# A nanobody on the helical face of an Hpt domain

The nanobody in this study covers a mostly helical surface of an Hpt domain-containing protein from Hyphomicrobiales. Hydrophobic side chains from neighbouring helices form a patch there, bordered by acidic residues and by a polar helix end that runs into a short loop.

Target sequence: MAAFNIACEAPDSGPTPRPSGDRPIDLVHLAKQTGGDKNLEAEVLTIFAKQIRKAVHELPGLSGNAQVRLAHTIAGSAKGVGAFEVARTAEAIENKPGQARLLTAFTKAVVSVDSFIIGLNR

Starting nanobody: EVKLVESGGGLVQPGGSLRLSCAASGSVRLLGKVGWYRQTPGKQRDLVADIQRDGRINYGDSVKGRFTISRDNTKNTVYLQMNSLKPEDTAVYYCYGKSIFGADYWGQGTQVTVSS

A model of the two together, with the target as the first chain:
């Protein structure tokens, strides 16, 4: 019974993301989170895409603590799936809500991830 | 979203055993880990045990060797077998789940009381 490899060769460095090339989603990270289950990966990416599209529409209309809370939620979800630039830009909003430049940076990161996910569907 | 429901708490004498169950429902495929925390009044919740999707298990130092976490994936249920119970194990025990998306889910808690 050797099928239960701990397939992770990366050191246990915690949640600090590293850029992995120019891809918007670290697919190695996602595979580790899903245990290599391709159907679960597809489901996770579909849910995440809906979540970040909704966040792009909602964040500009929120104020103060509501914007911070949504940004916090998106940052956590993005880290979980390996969308580290979305996570980083969401954390910036969390730290300084109400800044139009940060919302623009977040939107650009989301568009990059959304285009990438669409491309994975071939 | 995930719903967690505990059962199996109660009163037990020192040295006794108790088995807690946590039934998970909803988007359970999205859980990255599931486990148990406990809390005594006035203190923070402490890790008792968790089990990750890949099968890795962690125990809190005070329960190693006495408690065993296990999982039945056909029933979406996680168990905590508690042996050699001590008065200091008295607490509210919470089922805990963490999704792949980083969301935390908590059950309602079940009281375990170890008293002579």
């Amino acid at each position: 019974m050797a099928a239960f490899n701990i397939a992770c060769e990366a050191p246990d460095s915690g949640p600090t993301p590293r850029p992995s090339g120019d891809r918007p989603i670290d697919l190695v990270h996602l595979a580790k989170q899903t245990g290599g289950d391709k159907n679960l990966e597809a489901e996770v990416l579909t849910i995440f895409a809906k979540q970040i599209r909704k966040a792009v529409h909602e964040l500009p209309g929120l104020s103060g603590n509501a914007q911070v809370r949504l940004a916090h939620t998106i940052a956590g979800s993005a880290k979980g799936v390996g969308a580290f630039e979305v996570a980083r830009t969401a954390e910036a909003i969390e730290n300084k809500p109400g800044q139009a430049r940060l919302l623009t940076a977040f939107t650009k990161a989301v568009v990059s991830v959304d285009s990438f996910i669409i491309g994975l569907n071939r | 979203e995930v719903k967690l429901v505990e059962s199996g708490g109660g009163l037990v004498q020192p040295g006794g055993s108790l088995r807690l169950s946590c039934a998970a429902s909803g988007s359970v495929r999205l859980l990255g880990k599931v486990g148990w925390y406990r809390q005594t009044p006035g203190k923070q919740r402490d890790l008792v045990a968790d089990i990750q999707r890949d099968g890795r298990i962690n125990y809190g130092d005070s329960v190693k060797g006495r408690f065993t976490i296990s999982r039945d994936n056909t029933k979406n249920t996680v168990y905590l077998q508690m042996n050699s119970l001590k008065p200091e194990d008295t607490a509210v025990y919470y089922c805990y789940g963490k999704s792949i998306f980083g969301a935390d889910y908590w059950g309602q808690g079940t009281q375990v009381t170890v008293s002579s």

Every structure and binding outcome described here comes from computational prediction, and none has been measured. Residues are numbered sequentially along each chain, without an antibody numbering scheme.

All three binding loops of the starting nanobody reach the target. In CDR1, R29 forms salt bridges with target D37 and E43 and rests against L40, while binder L30 meets target I47. In CDR2, R53 lies against target T34. In CDR3, I100 and F101 face the hydrophobic patch. Each candidate is made from, and compared with, the best design so far, called the template.

## CDR3 and CDR1 at the hydrophobic patch and its acidic rim

The replacement F101S, in CDR3, is inferior by the score. In the template, the phenylalanine sits among target V44, I47, F48, S77 and V81, and its backbone hydrogen-bonds to that of S77. With serine, the model finds no reliable placement for the nanobody. A small polar side chain presumably cannot cover the nonpolar surface that the ring buries.

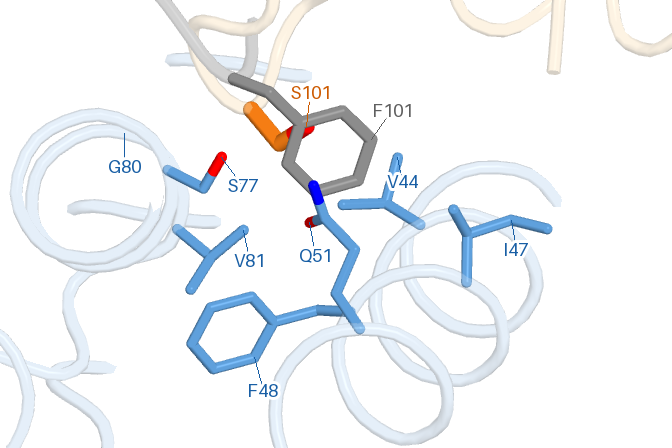
F101S beside target V44, I47, F48, S77 and V81, with the old side chain in gray, the new one in orange and target residues in blue. These views use one predicted model apiece and draw its polar contacts as dashes; the description keeps to bonds found in a majority of the models.

With R53M and F101A together, computed binding goes down. The arginine beside target T34 and the ring in the patch are both gone, and the resulting pose is uncertain. Alanine is nonpolar but probably too small for this site, although the CDR2 replacement may share the blame.

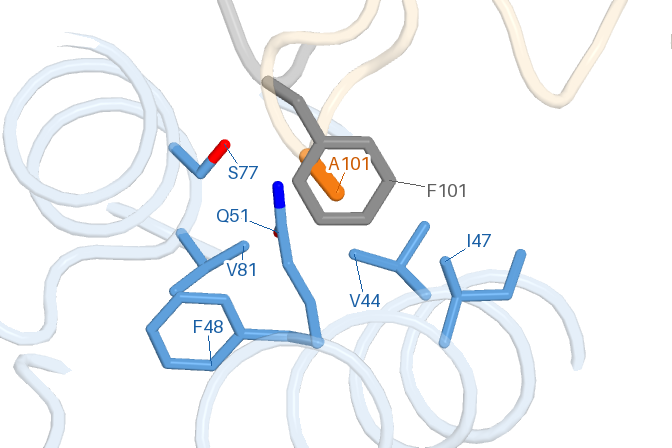
F101A among target V44, I47, F48, S77 and V81.

A candidate carrying R29Y and L30Y is less likely to bind, by the model. Tyrosine cannot reproduce the salt bridges from binder R29 to target D37 and E43, and a second ring displaces the leucine beside target I47. No dependable pose emerges, and the two effects cannot be separated.

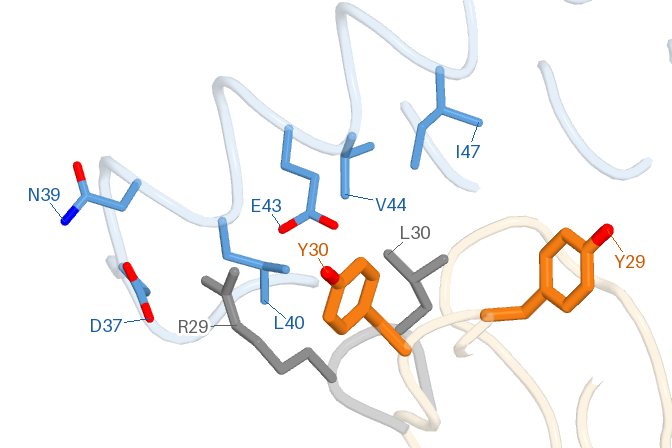
R29Y and L30Y, laid onto the template's pose, near target D37, L40, E43 and I47.

R29Q alone also lowers computed binding. Glutamine is fairly long and can form hydrogen bonds, but it offers no positive charge to target D37 and E43, and the nanobody is no longer placed with confidence. This single replacement suggests that arginine's charge or reach matters at the acidic rim.

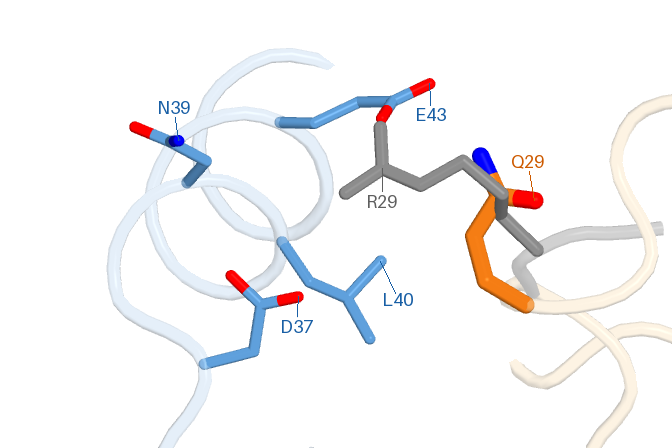
R29Q next to target D37, N39, L40 and E43.

The combination of R53H, I100Y and F101K is inferior by the score. It alters the residue beside target T34, enlarges the one touching target V44 and puts a charge where the phenyl ring sits. Burying lysine among hydrocarbons is generally costly, but with three replacements and no trustworthy pose, that is only one possible cause.

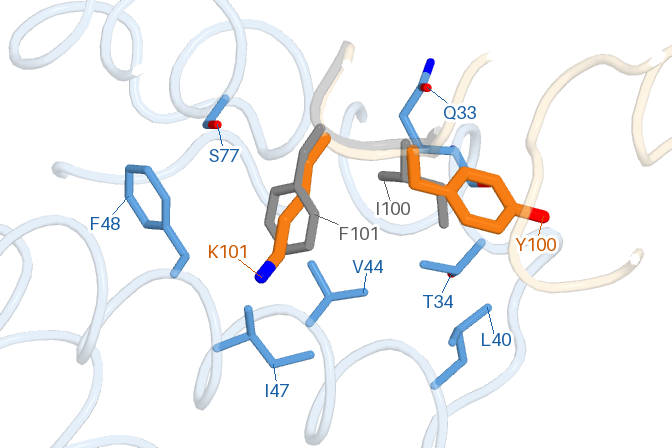
F101K and I100Y, laid onto the template's pose, with target Q33, L40, V44, I47 and F48.

I100L makes the nanobody less likely to bind, by the model. Isoleucine contacts target V44 in the template, whereas the leucine version has no well-defined pose. The two side chains are equal in size and similarly hydrophobic, so the position seems sensitive to shape. Isoleucine branches nearer the backbone, which may suit the surface or the loop's conformation.

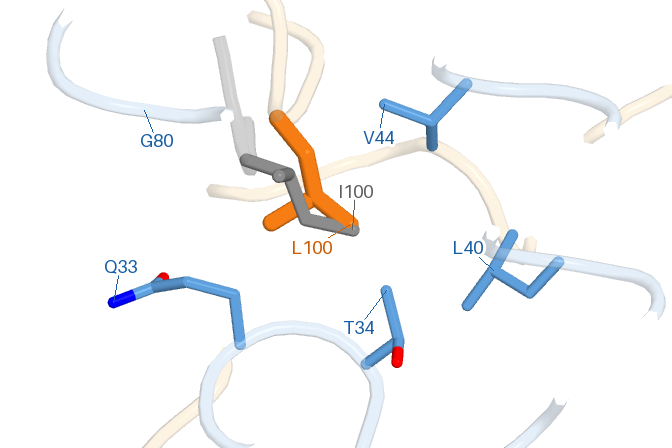
I100L near target Q33, T34, L40 and V44.

Computed binding goes down when L30K is paired with I100F. The template's aliphatic side chains meet target I47 and V44, respectively, and the model cannot settle on contacts for their replacements. A charge beside the patch, a bulky ring in CDR3, or both could be responsible.

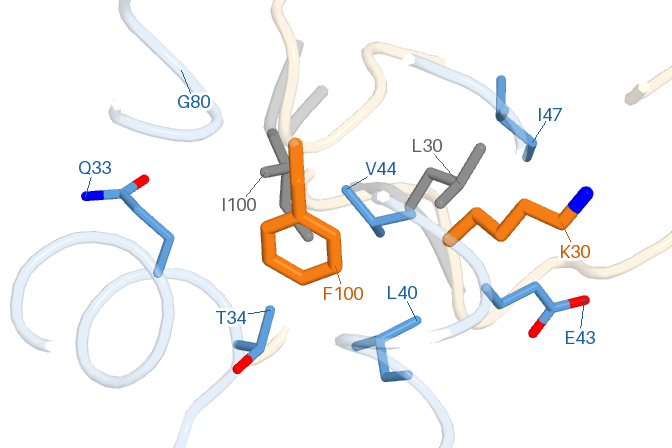
I100F and L30K with target L40, E43, V44 and I47.

R29E, R53E and F101M together give a candidate that is inferior by the score. Its placement is unreliable, so any explanation rests on the old contacts. Glutamate at binder position 29 would face the acidic target residues D37 and E43, inviting repulsion. Methionine keeps position 101 hydrophobic but lacks the flat ring, and the charge beside target T34 is reversed as well.

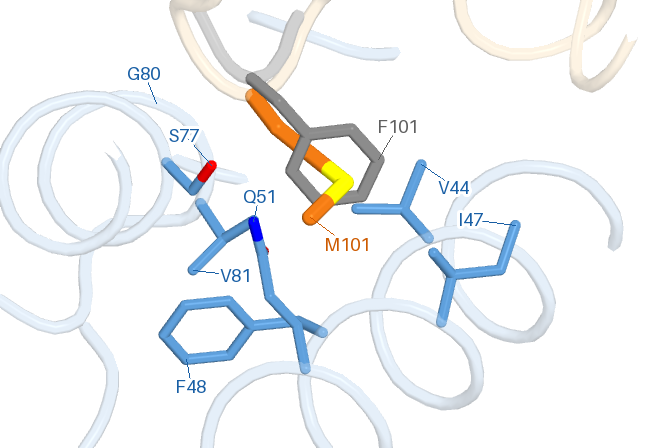
F101M among target V44, I47, F48, S77 and V81.

With R29L, R53N and I100L, the nanobody is less likely to bind, by the model. Again no convincing complex forms. The candidate gives up the arginine that pairs with the acidic rim and includes I100L, already unfavorable alone, so it says little about the asparagine. The starting design remains the template.

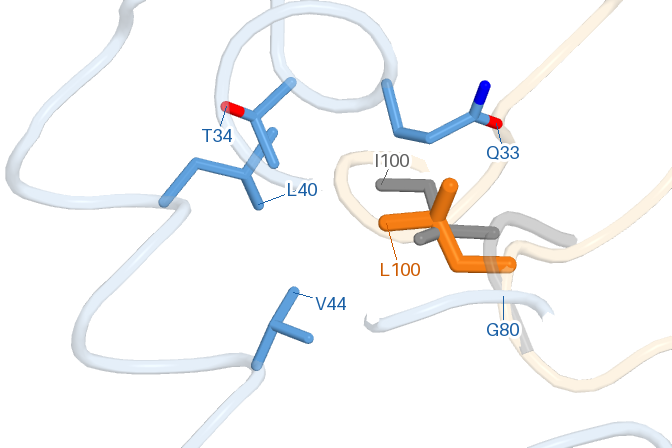
I100L beside target T34, L40, V44 and G80.

## CDR2 and the polar helix end

Q52E with D54S is superior by the score, and both replacements enter the template. Binder position 52 has no consistent target contact before or after. Position 54 has none as aspartate, but as serine it grazes target K32 and G35.

Elsewhere, the backbone of binder I100 gains a hydrogen bond to target Q33, while binder R29 loses its salt bridge to target D37 and keeps the one to E43. The benefit may come from a small shift in how the nanobody sits, although neither replacement can be credited alone.

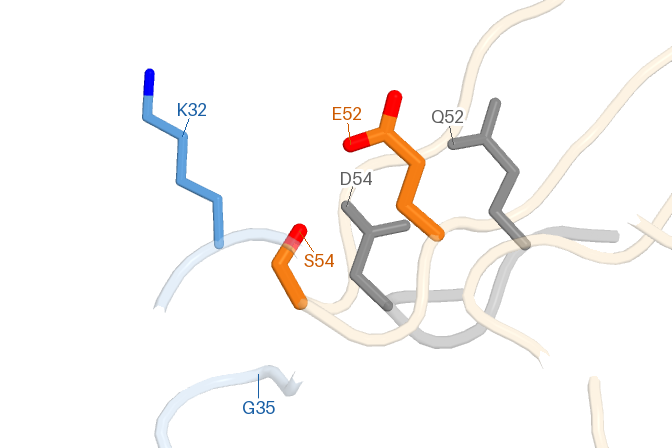
D54S and Q52E near target K32 and G35.

On this template, R29L, R53T and I100L send computed binding sharply down. The replaced residues supply the salt bridge to target E43, the CDR2 contacts with target T34, G35 and L40, and the CDR3 contacts with target Q33, L40 and V44. With all three loops disturbed, the model has no firm pose to offer. The result agrees with the single replacements at binder positions 29 and 100.

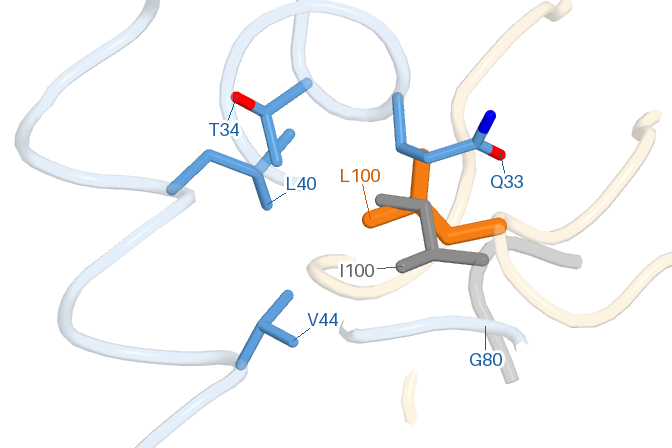
I100L with target Q33, T34, L40 and V44.

R53N by itself makes the nanobody more likely to bind, by the model, and is carried forward. Arginine lies across target T34, G35 and L40. The shorter asparagine keeps the T34 contact and adds a hydrogen bond to the backbone of target Q33, while binder I100 loses touch with target L40.

A well-placed hydrogen bond at the helix end appears to be worth more than the longer side chain's broader contact. The same replacement is part of an unfavorable trio on the starting template, which shows how little a combined result can say about one member.

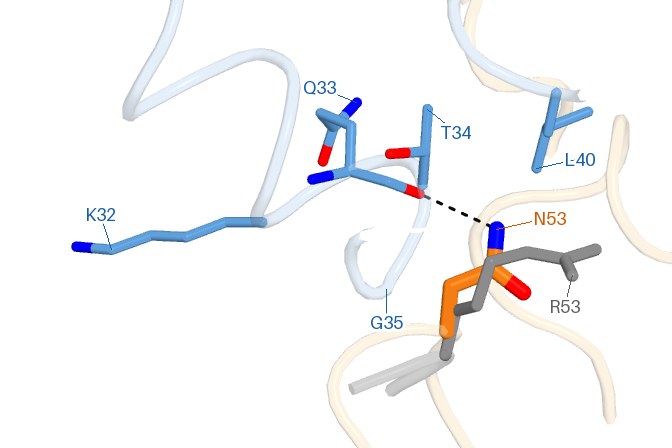
R53N beside target K32, Q33, T34, G35 and L40.

## CDR1 and its neighbours along the helical face

Computed binding goes up with L30Y, G32A and N58K, and all three join the template. Leucine at binder position 30 touches only target I47, whereas tyrosine lies along L40, E43, V44 and I47 and hydrogen-bonds to E43. Its chemistry suits this boundary, with a ring for the nonpolar surface and a hydroxyl for the acidic rim.

Alanine at binder position 32 turns a glancing contact with target Q33 into a closer fit. Binder position 58 has no lasting target contact in either form, and binder N53 loses its contact with target T34. The tyrosine is the most visible change, but its contribution is not isolated. The earlier, unfavorable candidate with L30Y also lacks R29 and uses a different template, which may explain the contrast.

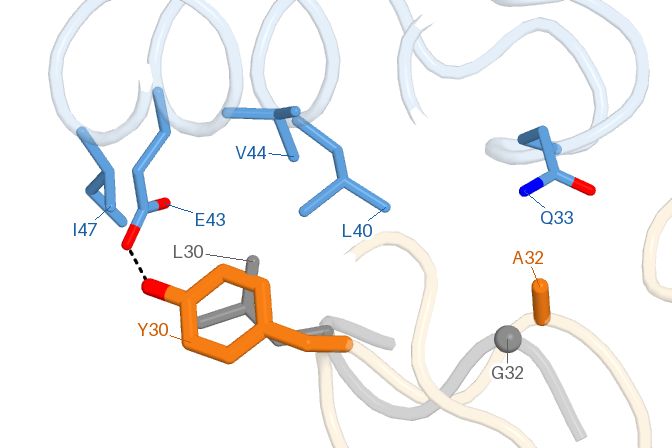
L30Y and G32A with target Q33, L40, E43, V44 and I47.

The candidate with Y30R and S54A is inferior by the score. Binder R30 forms a salt bridge with target E43 but gives up the ring's contacts along the helix. Binder R29 leaves target E43 and L40 and pairs with D37, so E43 in effect swaps one arginine for another.

Alanine at binder position 54 touches target K32, as serine does, and binder N53 and I100 regain target T34 and L40, respectively. These gains apparently do not offset the lost aromatic contact, though S54A may carry a cost too.

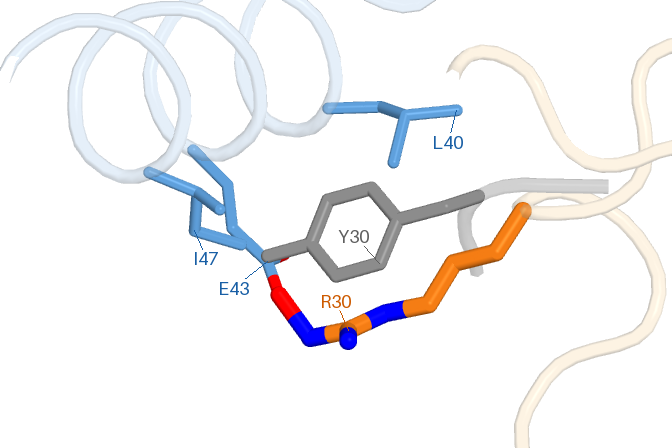
Y30R near target L40, E43 and I47, with the template laid onto the new pose.

Pairing Y30R with F101Q leaves the nanobody far less likely to bind, by the model. Binder R30 again pairs with target E43, with the same rearrangements at binder R29, N53 and I100. In the template, F101 fits against target V44, I47 and V81 and hydrogen-bonds to S77 through its backbone. Glutamine only brushes target V44, I47, G76 and S77, without those bonds. Since this candidate and the previous one share Y30R, the steeper fall points to the loss of the phenylalanine.

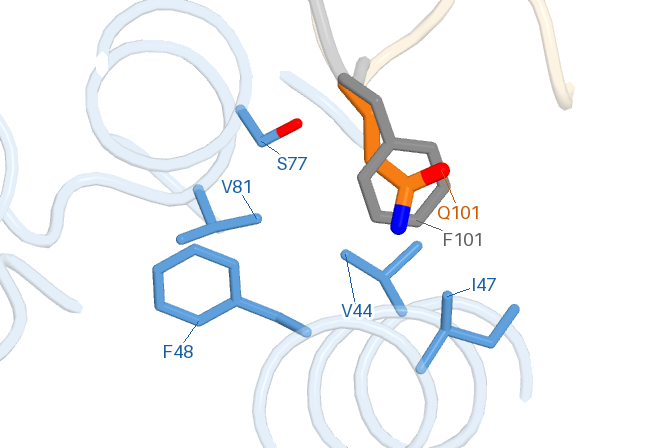
F101Q among target V44, I47, F48, S77 and V81.

Y30A, S54R and G102R together are far inferior by the score. Alanine at binder position 30 retains none of the tyrosine's steady contacts. Binder R54 still touches target K32, but now brings a like charge close to it. Binder G102 only skims target G76, whereas arginine there contacts G76, K79 and G80, setting another positive charge beside a lysine.

Binder F101 also loses a backbone hydrogen bond to target S77, while binder R29, N53 and I100 recover contacts with target D37, T34 and L40, respectively. Lost nonpolar contact and charge repulsion are both plausible causes.

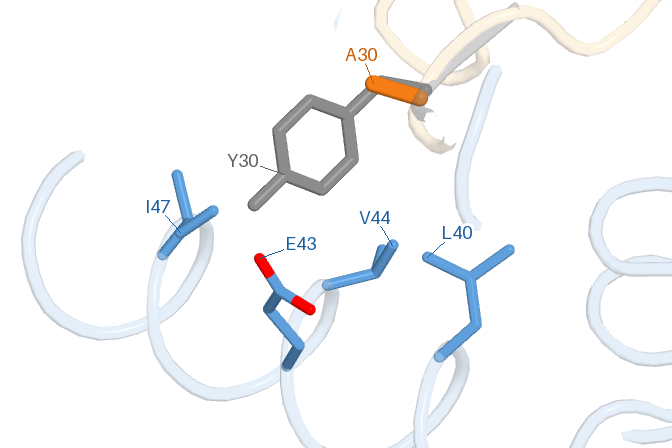
Y30A beside target L40, E43, V44 and I47.

## The whole interface

The best design overall carries L30Y, G32A, Q52E, R53N, D54S and N58K. It is far superior to the starting nanobody by the score, and its interface is predicted with moderate confidence.

Final nanobody: EVKLVESGGGLVQPGGSLRLSCAASGSVRYLAKVGWYRQTPGKQRDLVADIENSGRIKYGDSVKGRFTISRDNTKNTVYLQMNSLKPEDTAVYYCYGKSIFGADYWGQGTQVTVSS

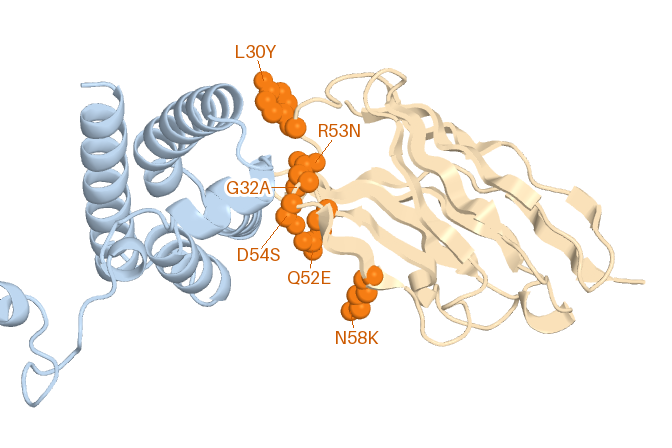
The whole final complex, with the target in pale blue, the nanobody in pale orange and side chains that differ from the start as orange spheres.

The predictions favor a binder that covers the hydrophobic patch with closely fitting side chains. In CDR3, that means phenylalanine at 101, against target V44, I47 and V81 with its backbone bonded to S77, and isoleucine at 100, against target Q33 and V44. In CDR1, they favor arginine at 29 to pair with target E43, and tyrosine at 30 to span the patch and its acidic rim.

At the polar helix end, compact binder residues fare well. Asparagine at 53 bonds to the backbone of target Q33, while serine at 54 and alanine at 32 touch target K32 and Q33. Binder Y30, A32 and S54 are supported only in combinations, as are E52 and K58, which make no steady contact.

The predictions argue against small or polar residues at binder position 101, even a change of branching at 100, and removal of the positive charge at 29. With less certainty, they also argue against giving up the ring at 30 or placing positive charges beside target K32 and K79.